The target is an NAD(P)H-binding protein from Corallococcus exiguus, or possibly one domain of it. The site is a stretch of helices and loops where a nonpolar patch lies beside polar side chains and backbone groups. The binder is a nanobody of 122 residues. All structures and outcomes here come from computer prediction, and none is a laboratory measurement.

Target sequence: MMRILVIGAAGNTGRPIAEGLTAEGFTVRTATRDTRPPVTAAEHVRFDWADLSTHRPALEGVDRMYVLAPALVEDPSVLMIPVLERALAGGVRRVVLLSASVVPEEGPGLGKVHHFLRGHVSEWSVLQPSWFMQNFISPVHHHHASLRRDGRLVTATGQGRVGFVDAEDIAAVGVRALADAKSHDTAQVITG

Starting nanobody: EVQLQASGGGFVQPGGSLRLSCAASGATLSNSIMGWFRQAPGKEREFVSAILTIPETEHYYADSVKGRFTISRDNSKNTVYLQMNSLRAEDTATYYCAWARVSVDGIGPTYWGQGTQVTVSS

Predicted complex (target, then binder):
């Protein structure tokens, strides 16, 4: 039975990923800092990157996993890489990382985690959404060209479907990366 | 509690320069997006420039200000600056600084400072 661990399953991307995988019939283990499950899933555990006692229960029996950095950590690789090493030793075969388009593989922080995945994980994907500037500007200027992409205003409807990235777009890619039989083995910039 | 204090506005002739400052308290410049918007009378507020840090730092500019404006930061003063050169009449506006926390999983609510007036006129 394929078991997929979704870390951050209460978050903007993790919730729709957990829901999408459940809808496709996978055994989903959700993992958040809360003991209460954020969505209907087969299993839920408390998980905190900084709390070693939470790691083994989360990783037990896991085949594939979705990971993202803890908030407010200067160098997430210090916390994440040791957990990923334990996951691989325990039988995890596929890891999907949420990163960002502005984070290069050779860069600090998540770039080190990205580099680790490419070098040590047989089935890997890195999601690199380009959504921060779009979402920072979007609530103020939905109807005006204040940041050009092709010389005109881009919206989420009509002509703007490629110009704005939201959590559902990222989650759709994440579900495919986790669910597809053939691993993607790539870093993918997500523009919408 | 995030508070933003914008300053440095004033009157300047076309071709002149001004430097805006935005001092933040209760906010960090790491894992954030911080920048400037402007609003002229009778117009909607529009994006000018921003710094995104996660953890690499990226600088962004609206097309109308590229090459004339430079955004920078001083982490020791928790302050972001907008150096505005080659000012034009159309740059006349109230300039607002804005900050939002970011994580790889999204962007938090935007906090706004008080405006500072920039007037470019002969």
């Amino acid at each position: 039975m394929m078991r997929i661990l979704v870390i951050g399953a209460a978050g903007n991307t993790g919730r729709p990923i957990a829901e999408g995988l459940t809808a496709e019939g996978f055994t989903v283990r959700t993992a958040t800092r809360d003991t209460r499950p954020p969505v209907t899933a087969a299993e839920h555990v408390r998980f905190d990157w900084a709390d070693l006692s939470t790691h083994r229960p989360a990783l037990e029996g896991v085949d594939r996993m979705y990971v993202l950095a803890p908030a407010l950590v200067e160098d997430p690789s210090v916390l994440m890489i040791p957990v990923l090493e334990r996951a691989l030793a325990g039988g995890v075969r596929r890891v999907v990382l949420l990163s960002a388009s502005v984070v290069p593989e050779e860069g600090p922080g998540l770039g080190k985690v990205h580099h680790f995945l490419r070098g040590h994980v047989s089935e890997w994907s890195v999601l690199q959404p380009s959504w921060f500037m779009q979402n920072f500007i979007s609530p103020v200027h939905h109807h005006h060209a204040s940041l050009r992409r092709d010389g005109r205003l881009v919206t989420a409807t009509g002509q703007g479907r490629v110009g704005f990235v939201d959590a559902e777009d990222i989650a759709a890619v994440g579900v495919r990366a986790l669910a597809d039989a053939k691993s993607h083995d790539t870093a993918q910039v997500i523009t919408g | 509690e995030v508070q933003l204090q914008a300053s440095g506005g004033g009157f300047v002739q076309p071709g002149g320069s001004l430097r805006l400052s935005c001092a933040a308290s209760g906010a960090t410049l790491s894992n954030s997006i911080m920048g400037w918007f402007r609003q002229a009378p009778g117009k909607e507020r529009e994006f000018v420039s921003a710094i995104l840090t996660i953890p690499e730092t990226e600088h962004y500019y609206a097309d109308s200000v590229k090459g004339r404006f430079t955004i920078s930061r001083d982490n020791s003063k928790n302050t972001v600056y907008l150096q505005m050169n080659s000012l034009r009449a159309e740059d006349t506006a109230t300039y607002y600084c804005a900050w939002a926390r970011v994580s790889v999983d999204g962007i938090g609510p935007t906090y706004w400072g008080q405006g500072t007036q920039v007037t470019v006129s002969s």

Numbering runs sequentially along each chain, without an antibody scheme. At the start, the nanobody's framework and all three binding loops (CDR1, CDR2 and CDR3) gather around the target's Phe132, Met133 and Phe136, while CDR3 also reaches the target's Asn12 and Thr13. Each design makes one edit to the nanobody and is compared with the parent sequence, meaning the best so far.

The first design changes asparagine 31 to phenylalanine in CDR1, where the asparagine only grazes the target's Leu72 and Val73. The edit makes predicted binding stronger and enters the parent sequence. Phe31 packs against both residues and Glu74 as well, probably because a broad ring covers this largely nonpolar loop better than a small amide does.

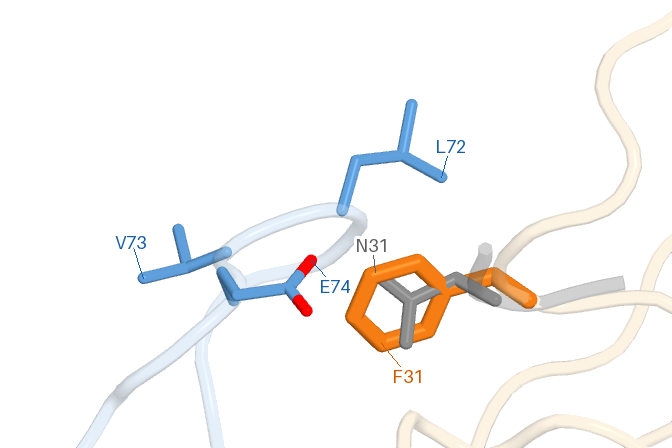
Asparagine 31 to phenylalanine, with the old side chain in gray, the new in orange and the target's Leu72, Val73 and Glu74 in blue. Only one of the repeated predictions is pictured each time, with dashes for its possible hydrogen bonds; the text follows the consensus of the predictions, so the two can differ.

In CDR3, Ala98 rests against the target's Phe136. With alanine 98 to glutamate, computed affinity declines sharply from that of the parent sequence. No reliable bound arrangement emerges, but a negative charge may be poorly suited to the space beside this aromatic ring.

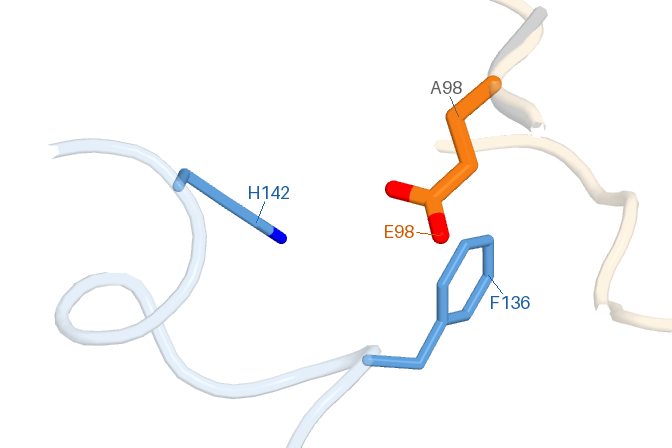
Alanine 98 to glutamate, overlaid on the parent's pose, with the target's Phe136 and His142.

Thr110 of CDR3 forms a hydrogen bond with the target's His141. When introduced into this binder, threonine 110 to arginine has little effect on modelled binding, and threonine stays. The arginine bonds to the backbone of the target's Phe136 and Ser138 and packs on Phe136, while the nanobody's Ile107 loses touch with His141. Gains and losses appear to cancel.

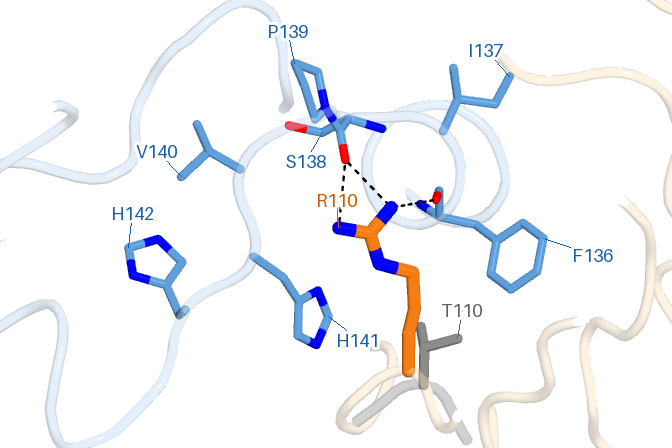
Threonine 110 to arginine beside target residues Phe136 through His142.

Consider glycine 106 to phenylalanine, at a CDR3 position that lightly brushes the target's Asn12 and Phe132. It is predicted to hurt binding badly and is dropped. The ring packs on the target's Phe132, Asn135 and Phe136, and its backbone bonds to Asn135, but the nanobody shifts. Its Phe31 leaves the target's Leu72 and Val73, and its Phe47 leaves Met133. New local contacts seem not to repay this displacement.

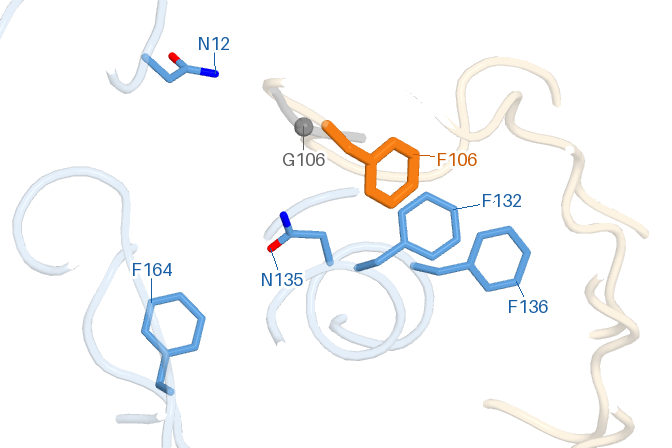
Glycine 106 to phenylalanine among the target's Asn12, Phe132, Asn135 and Phe136.

Another design changes the same lightly contacting residue, glycine 106, to arginine. Relative to the parent sequence, expected binding deteriorates greatly. Arg106 also makes a backbone hydrogen bond to the target's Asn135, but the nanobody again moves, pulling Phe31 off the target's Leu72 and Val73. Two very different side chains have similar effects, which suggests a shortage of room.

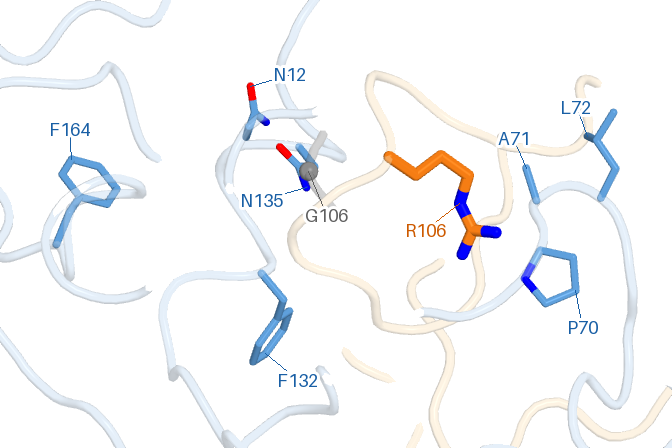
Glycine 106 to arginine near the target's Asn12, Leu72, Phe132 and Asn135.

Next along CDR3, Ile107 packs on the target's Asn135, Phe136 and His141. Changing isoleucine 107 to valine makes predicted binding essentially no different, and isoleucine is retained. Valine keeps Asn135 and exchanges the other two partners for Phe132, so either branched nonpolar side chain seems adequate.

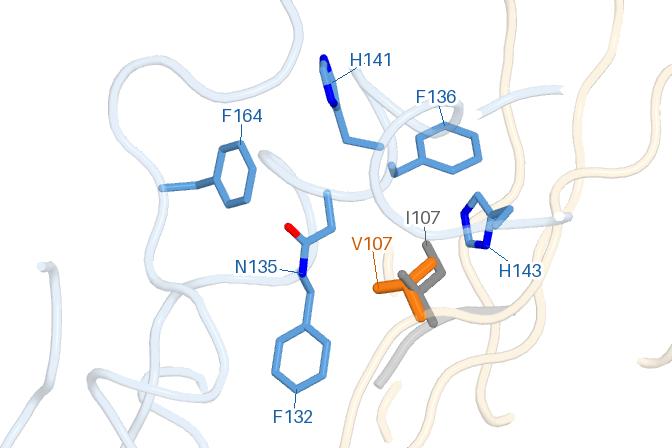
Isoleucine 107 to valine with the target's Phe132, Asn135, Phe136 and His141.

Asp105 of CDR3 hydrogen bonds to the backbone of the target's Asn12 and Thr13 and to the Thr13 side chain, and packs against Leu68 and Leu98. For aspartate 105 to asparagine, computed affinity falls far below the parent's, and the complex has no dependable model. Asparagine has nearly the same shape, so charge is the likely difference. A carboxylate is well suited to accepting bonds from neighboring backbone NH groups.

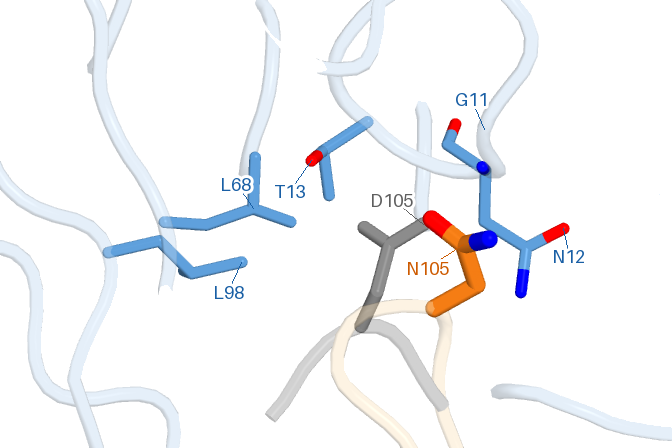
Aspartate 105 to asparagine, overlaid on the parent's pose, with the target's Gly11, Asn12 and Thr13.

Val104 of CDR3 lies against the target's Leu68, Leu98 and Ser99. Introducing valine 104 to alanine severely impairs modelled binding. Alanine reaches only Leu68, and the nanobody's Ile107 and Gly108 both lose the target's His141. The smaller side chain probably leaves a hollow underfilled and the loop less well seated.

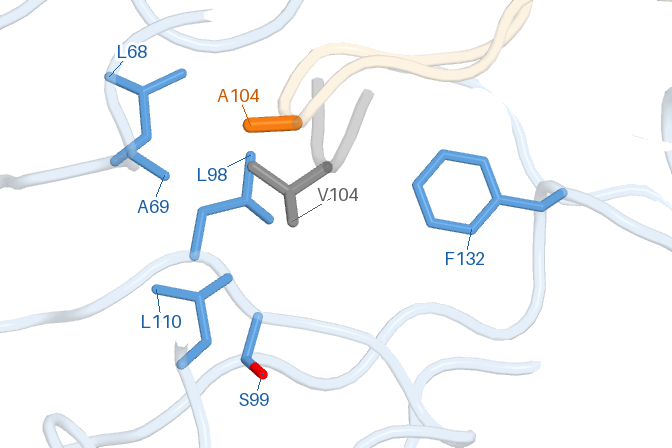
Valine 104 to alanine beside the target's Leu68, Leu98 and Ser99.

Now take alanine 98 to phenylalanine, again replacing the methyl group that touches the target's Phe136. It is predicted to hurt binding greatly, and the nanobody finds no convincing placement. Aromatic rings often pair well, but this position may not accommodate something so wide and rigid.

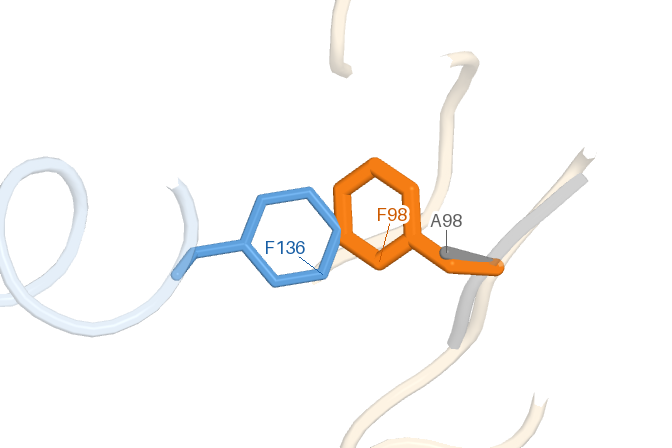
Alanine 98 to phenylalanine, overlaid on the parent's pose, with the target's Phe136.

The nanobody's Phe31 covers the target's Leu72, Val73 and Glu74. With phenylalanine 31 to valine, expected binding deteriorates steeply relative to the parent sequence. There is no trustworthy structure to inspect, though the result suggests that nonpolar character alone cannot replace the ring.

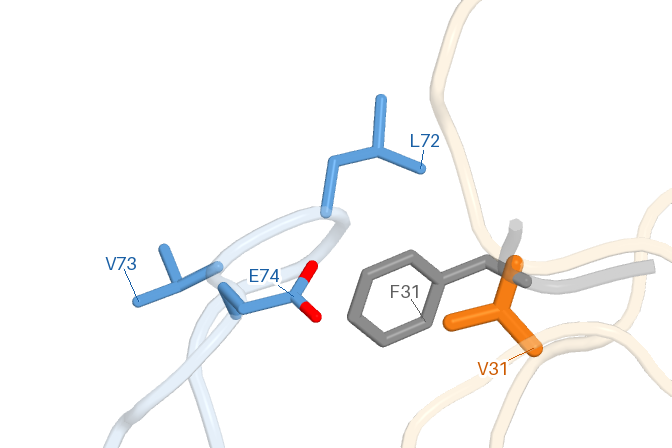
Phenylalanine 31 to valine, overlaid on the parent's pose, with the target's Leu72, Val73 and Glu74.

Changing glycine 106 to glutamine, next to the target's Asn12 and Phe132, makes predicted binding much weaker. Glutamine merely skims those residues and Trp131, while the nanobody shifts and its Asp105 loses its hydrogen bonds to the target's Thr13. Aromatic, charged and neutral polar replacements all displace the binder, so the position probably needs glycine's small size or backbone freedom.

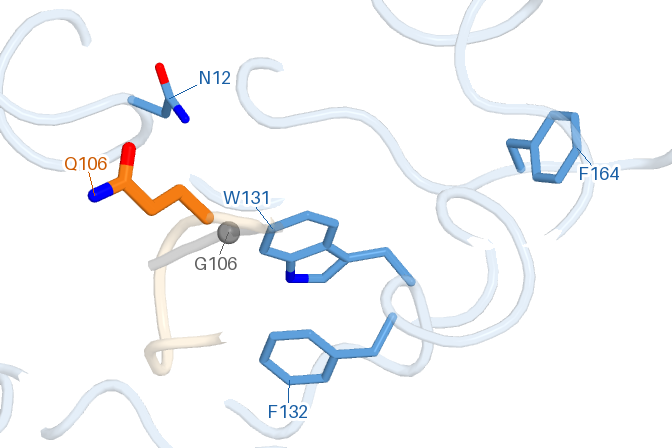
Glycine 106 to glutamine near the target's Asn12, Trp131 and Phe132.

Gly108 of CDR3 uses its backbone to hydrogen bond with the target's His141. For glycine 108 to asparagine, computed affinity drops well below the parent's, with no credible bound model. The contacts give no explanation, although an added side chain could crowd the loop or alter its turn.

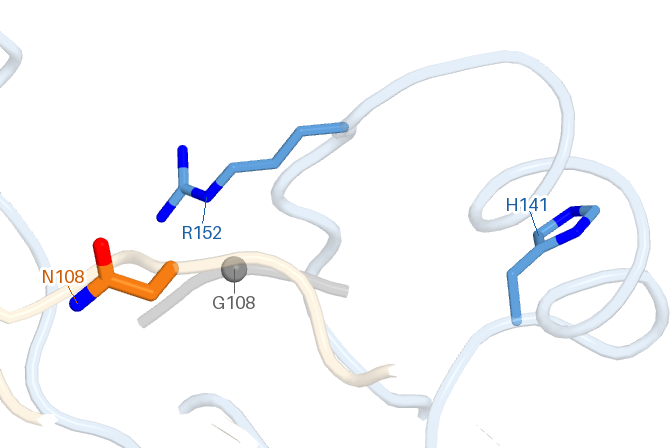
Glycine 108 to asparagine with the target's His141 and Arg152.

In CDR2, Ala50 packs on the target's Phe136. When introduced here, alanine 50 to tryptophan greatly impairs modelled binding and leaves the docking uncertain. The alanine sits where the nanobody already meets the nonpolar patch closely, so there is probably no space for an indole ring.

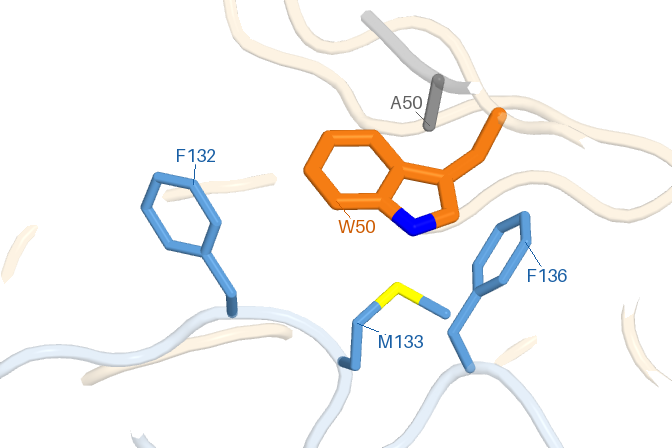
Alanine 50 to tryptophan beside the target's Phe132, Met133 and Phe136.

Consider aspartate 105 to serine, which replaces the carboxylate bonded to the target's Asn12 and Thr13 with a hydroxyl. It is predicted to hurt binding severely, and no well-defined complex results. Like asparagine, serine can form hydrogen bonds but has no charge, which strengthens the inference that the carboxylate matters.

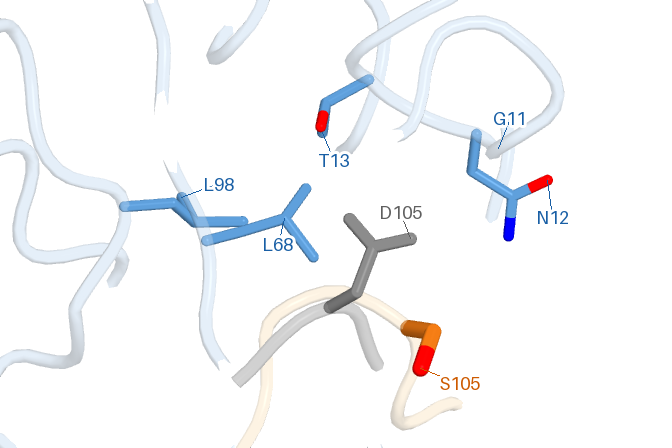
Aspartate 105 to serine with the target's Gly11, Asn12 and Thr13.

A further design changes alanine 98 to lysine, at the contact with the target's Phe136. Relative to the parent sequence, expected binding improves, and the edit is carried forward. Lysine packs on Phe136 and hydrogen bonds to its backbone, although the nanobody's Ala100 loses that residue. A slender, flexible chain may fit where phenylalanine cannot, and its amine can donate a bond to a backbone carbonyl, which glutamate's carboxylate cannot do.

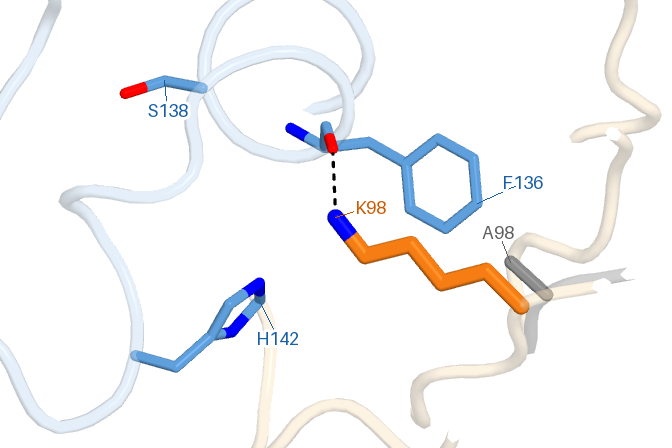
Alanine 98 to lysine near the target's Phe136, Ser138 and His142.

In the updated parent, Phe31 still lies on the target's Leu72, Val73 and Glu74. Changing phenylalanine 31 to isoleucine makes predicted binding far weaker, with no reliable placement on the target. Isoleucine and valine both branch close to the backbone and may lack the reach and flat face that this loop favors.

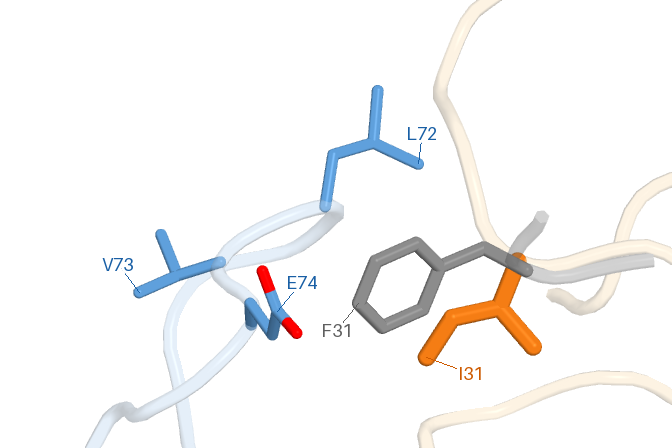
Phenylalanine 31 to isoleucine, overlaid on the parent's pose, with the target's Leu72, Val73 and Glu74.

The nanobody's Val104 now touches the target's Leu68 and Leu98. With valine 104 to tyrosine, computed affinity rises above the parent's, and the edit is kept. The ring packs instead on the target's Ala69, Ser99 and Leu110, while the nanobody's Asp105 gives up its contact with the target's Leu98. Together with the alanine result, this suggests a space that rewards fuller occupation.

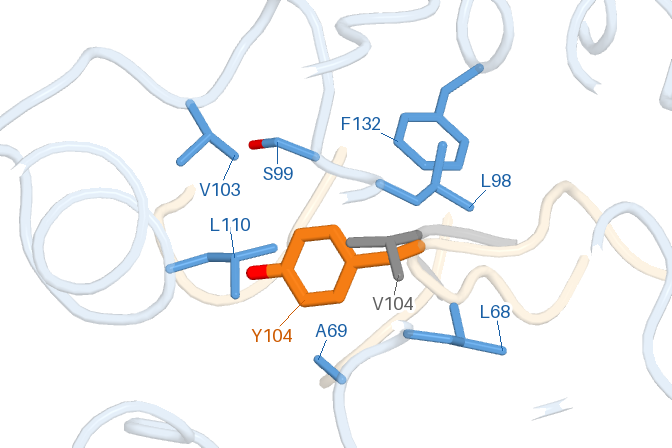
Valine 104 to tyrosine among the target's Leu68, Ala69, Leu98, Ser99 and Leu110.

Pro109 of CDR3 makes only glancing contact with the target's His141. Introducing proline 109 to methionine has no appreciable effect on modelled binding, and proline stays. Methionine finds no lasting partner. The nanobody's Gly108 and Thr110 lose their hydrogen bonds to His141, while its Ile107 gains contact with the target's Asn135, so those bonds may be individually modest or replaceable.

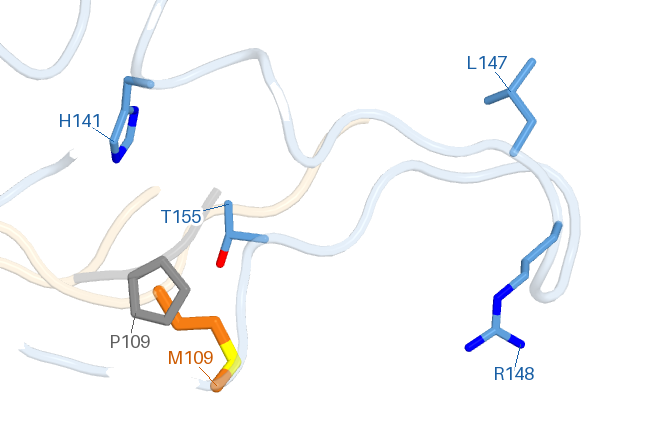
Proline 109 to methionine with the target's His141, Leu147 and Arg148.

The best design overall combines asparagine 31 to phenylalanine, alanine 98 to lysine and valine 104 to tyrosine. It is predicted to bind far better than the starting nanobody, and its interface is modelled with confidence. In this complex Lys98 also hydrogen bonds to the target's His141 and His142.

Final nanobody: EVQLQASGGGFVQPGGSLRLSCAASGATLSFSIMGWFRQAPGKEREFVSAILTIPETEHYYADSVKGRFTISRDNSKNTVYLQMNSLRAEDTATYYCKWARVSYDGIGPTYWGQGTQVTVSS

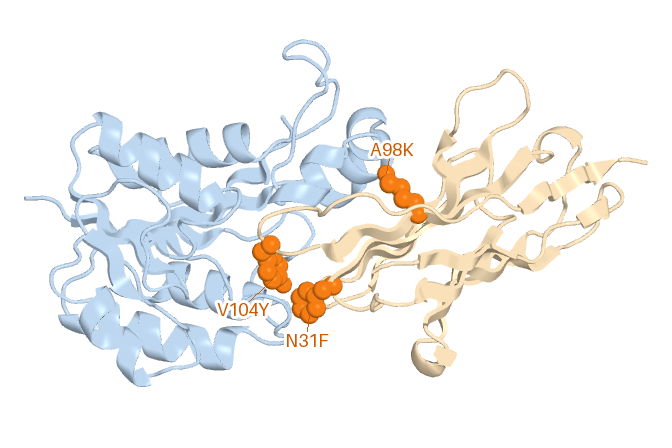
The whole final complex, with the target in pale blue, the nanobody in pale orange and the side chains that differ from the start as orange spheres.

The predictions favor a binder that covers the target's Phe132, Met133 and Phe136 with nonpolar side chains, supplied here by the nanobody's Ile33, Phe37, Phe47, Ala50 and Leu52, among others. Around that core, they favor an aromatic ring at binder position 31 for the target's Leu72 to Glu74 loop, and another at 104 for the space by Ala69, Ser99 and Leu110. They also favor two specific charges: aspartate at 105 for the target's Asn12 and Thr13, and lysine at 98 for the Phe136 backbone and nearby histidines. Binder positions 107, 109 and 110 tolerate the replacements tried, without predicted gain.

The edits to avoid are those that remove the charge at binder position 105, shrink 104, put valine or isoleucine at 31, or put glutamate or phenylalanine at 98. Ala50, Gly106 and Gly108 of the nanobody are best left small. Added bulk appears to help only where the target has room for it and the surrounding contacts can largely stay in place.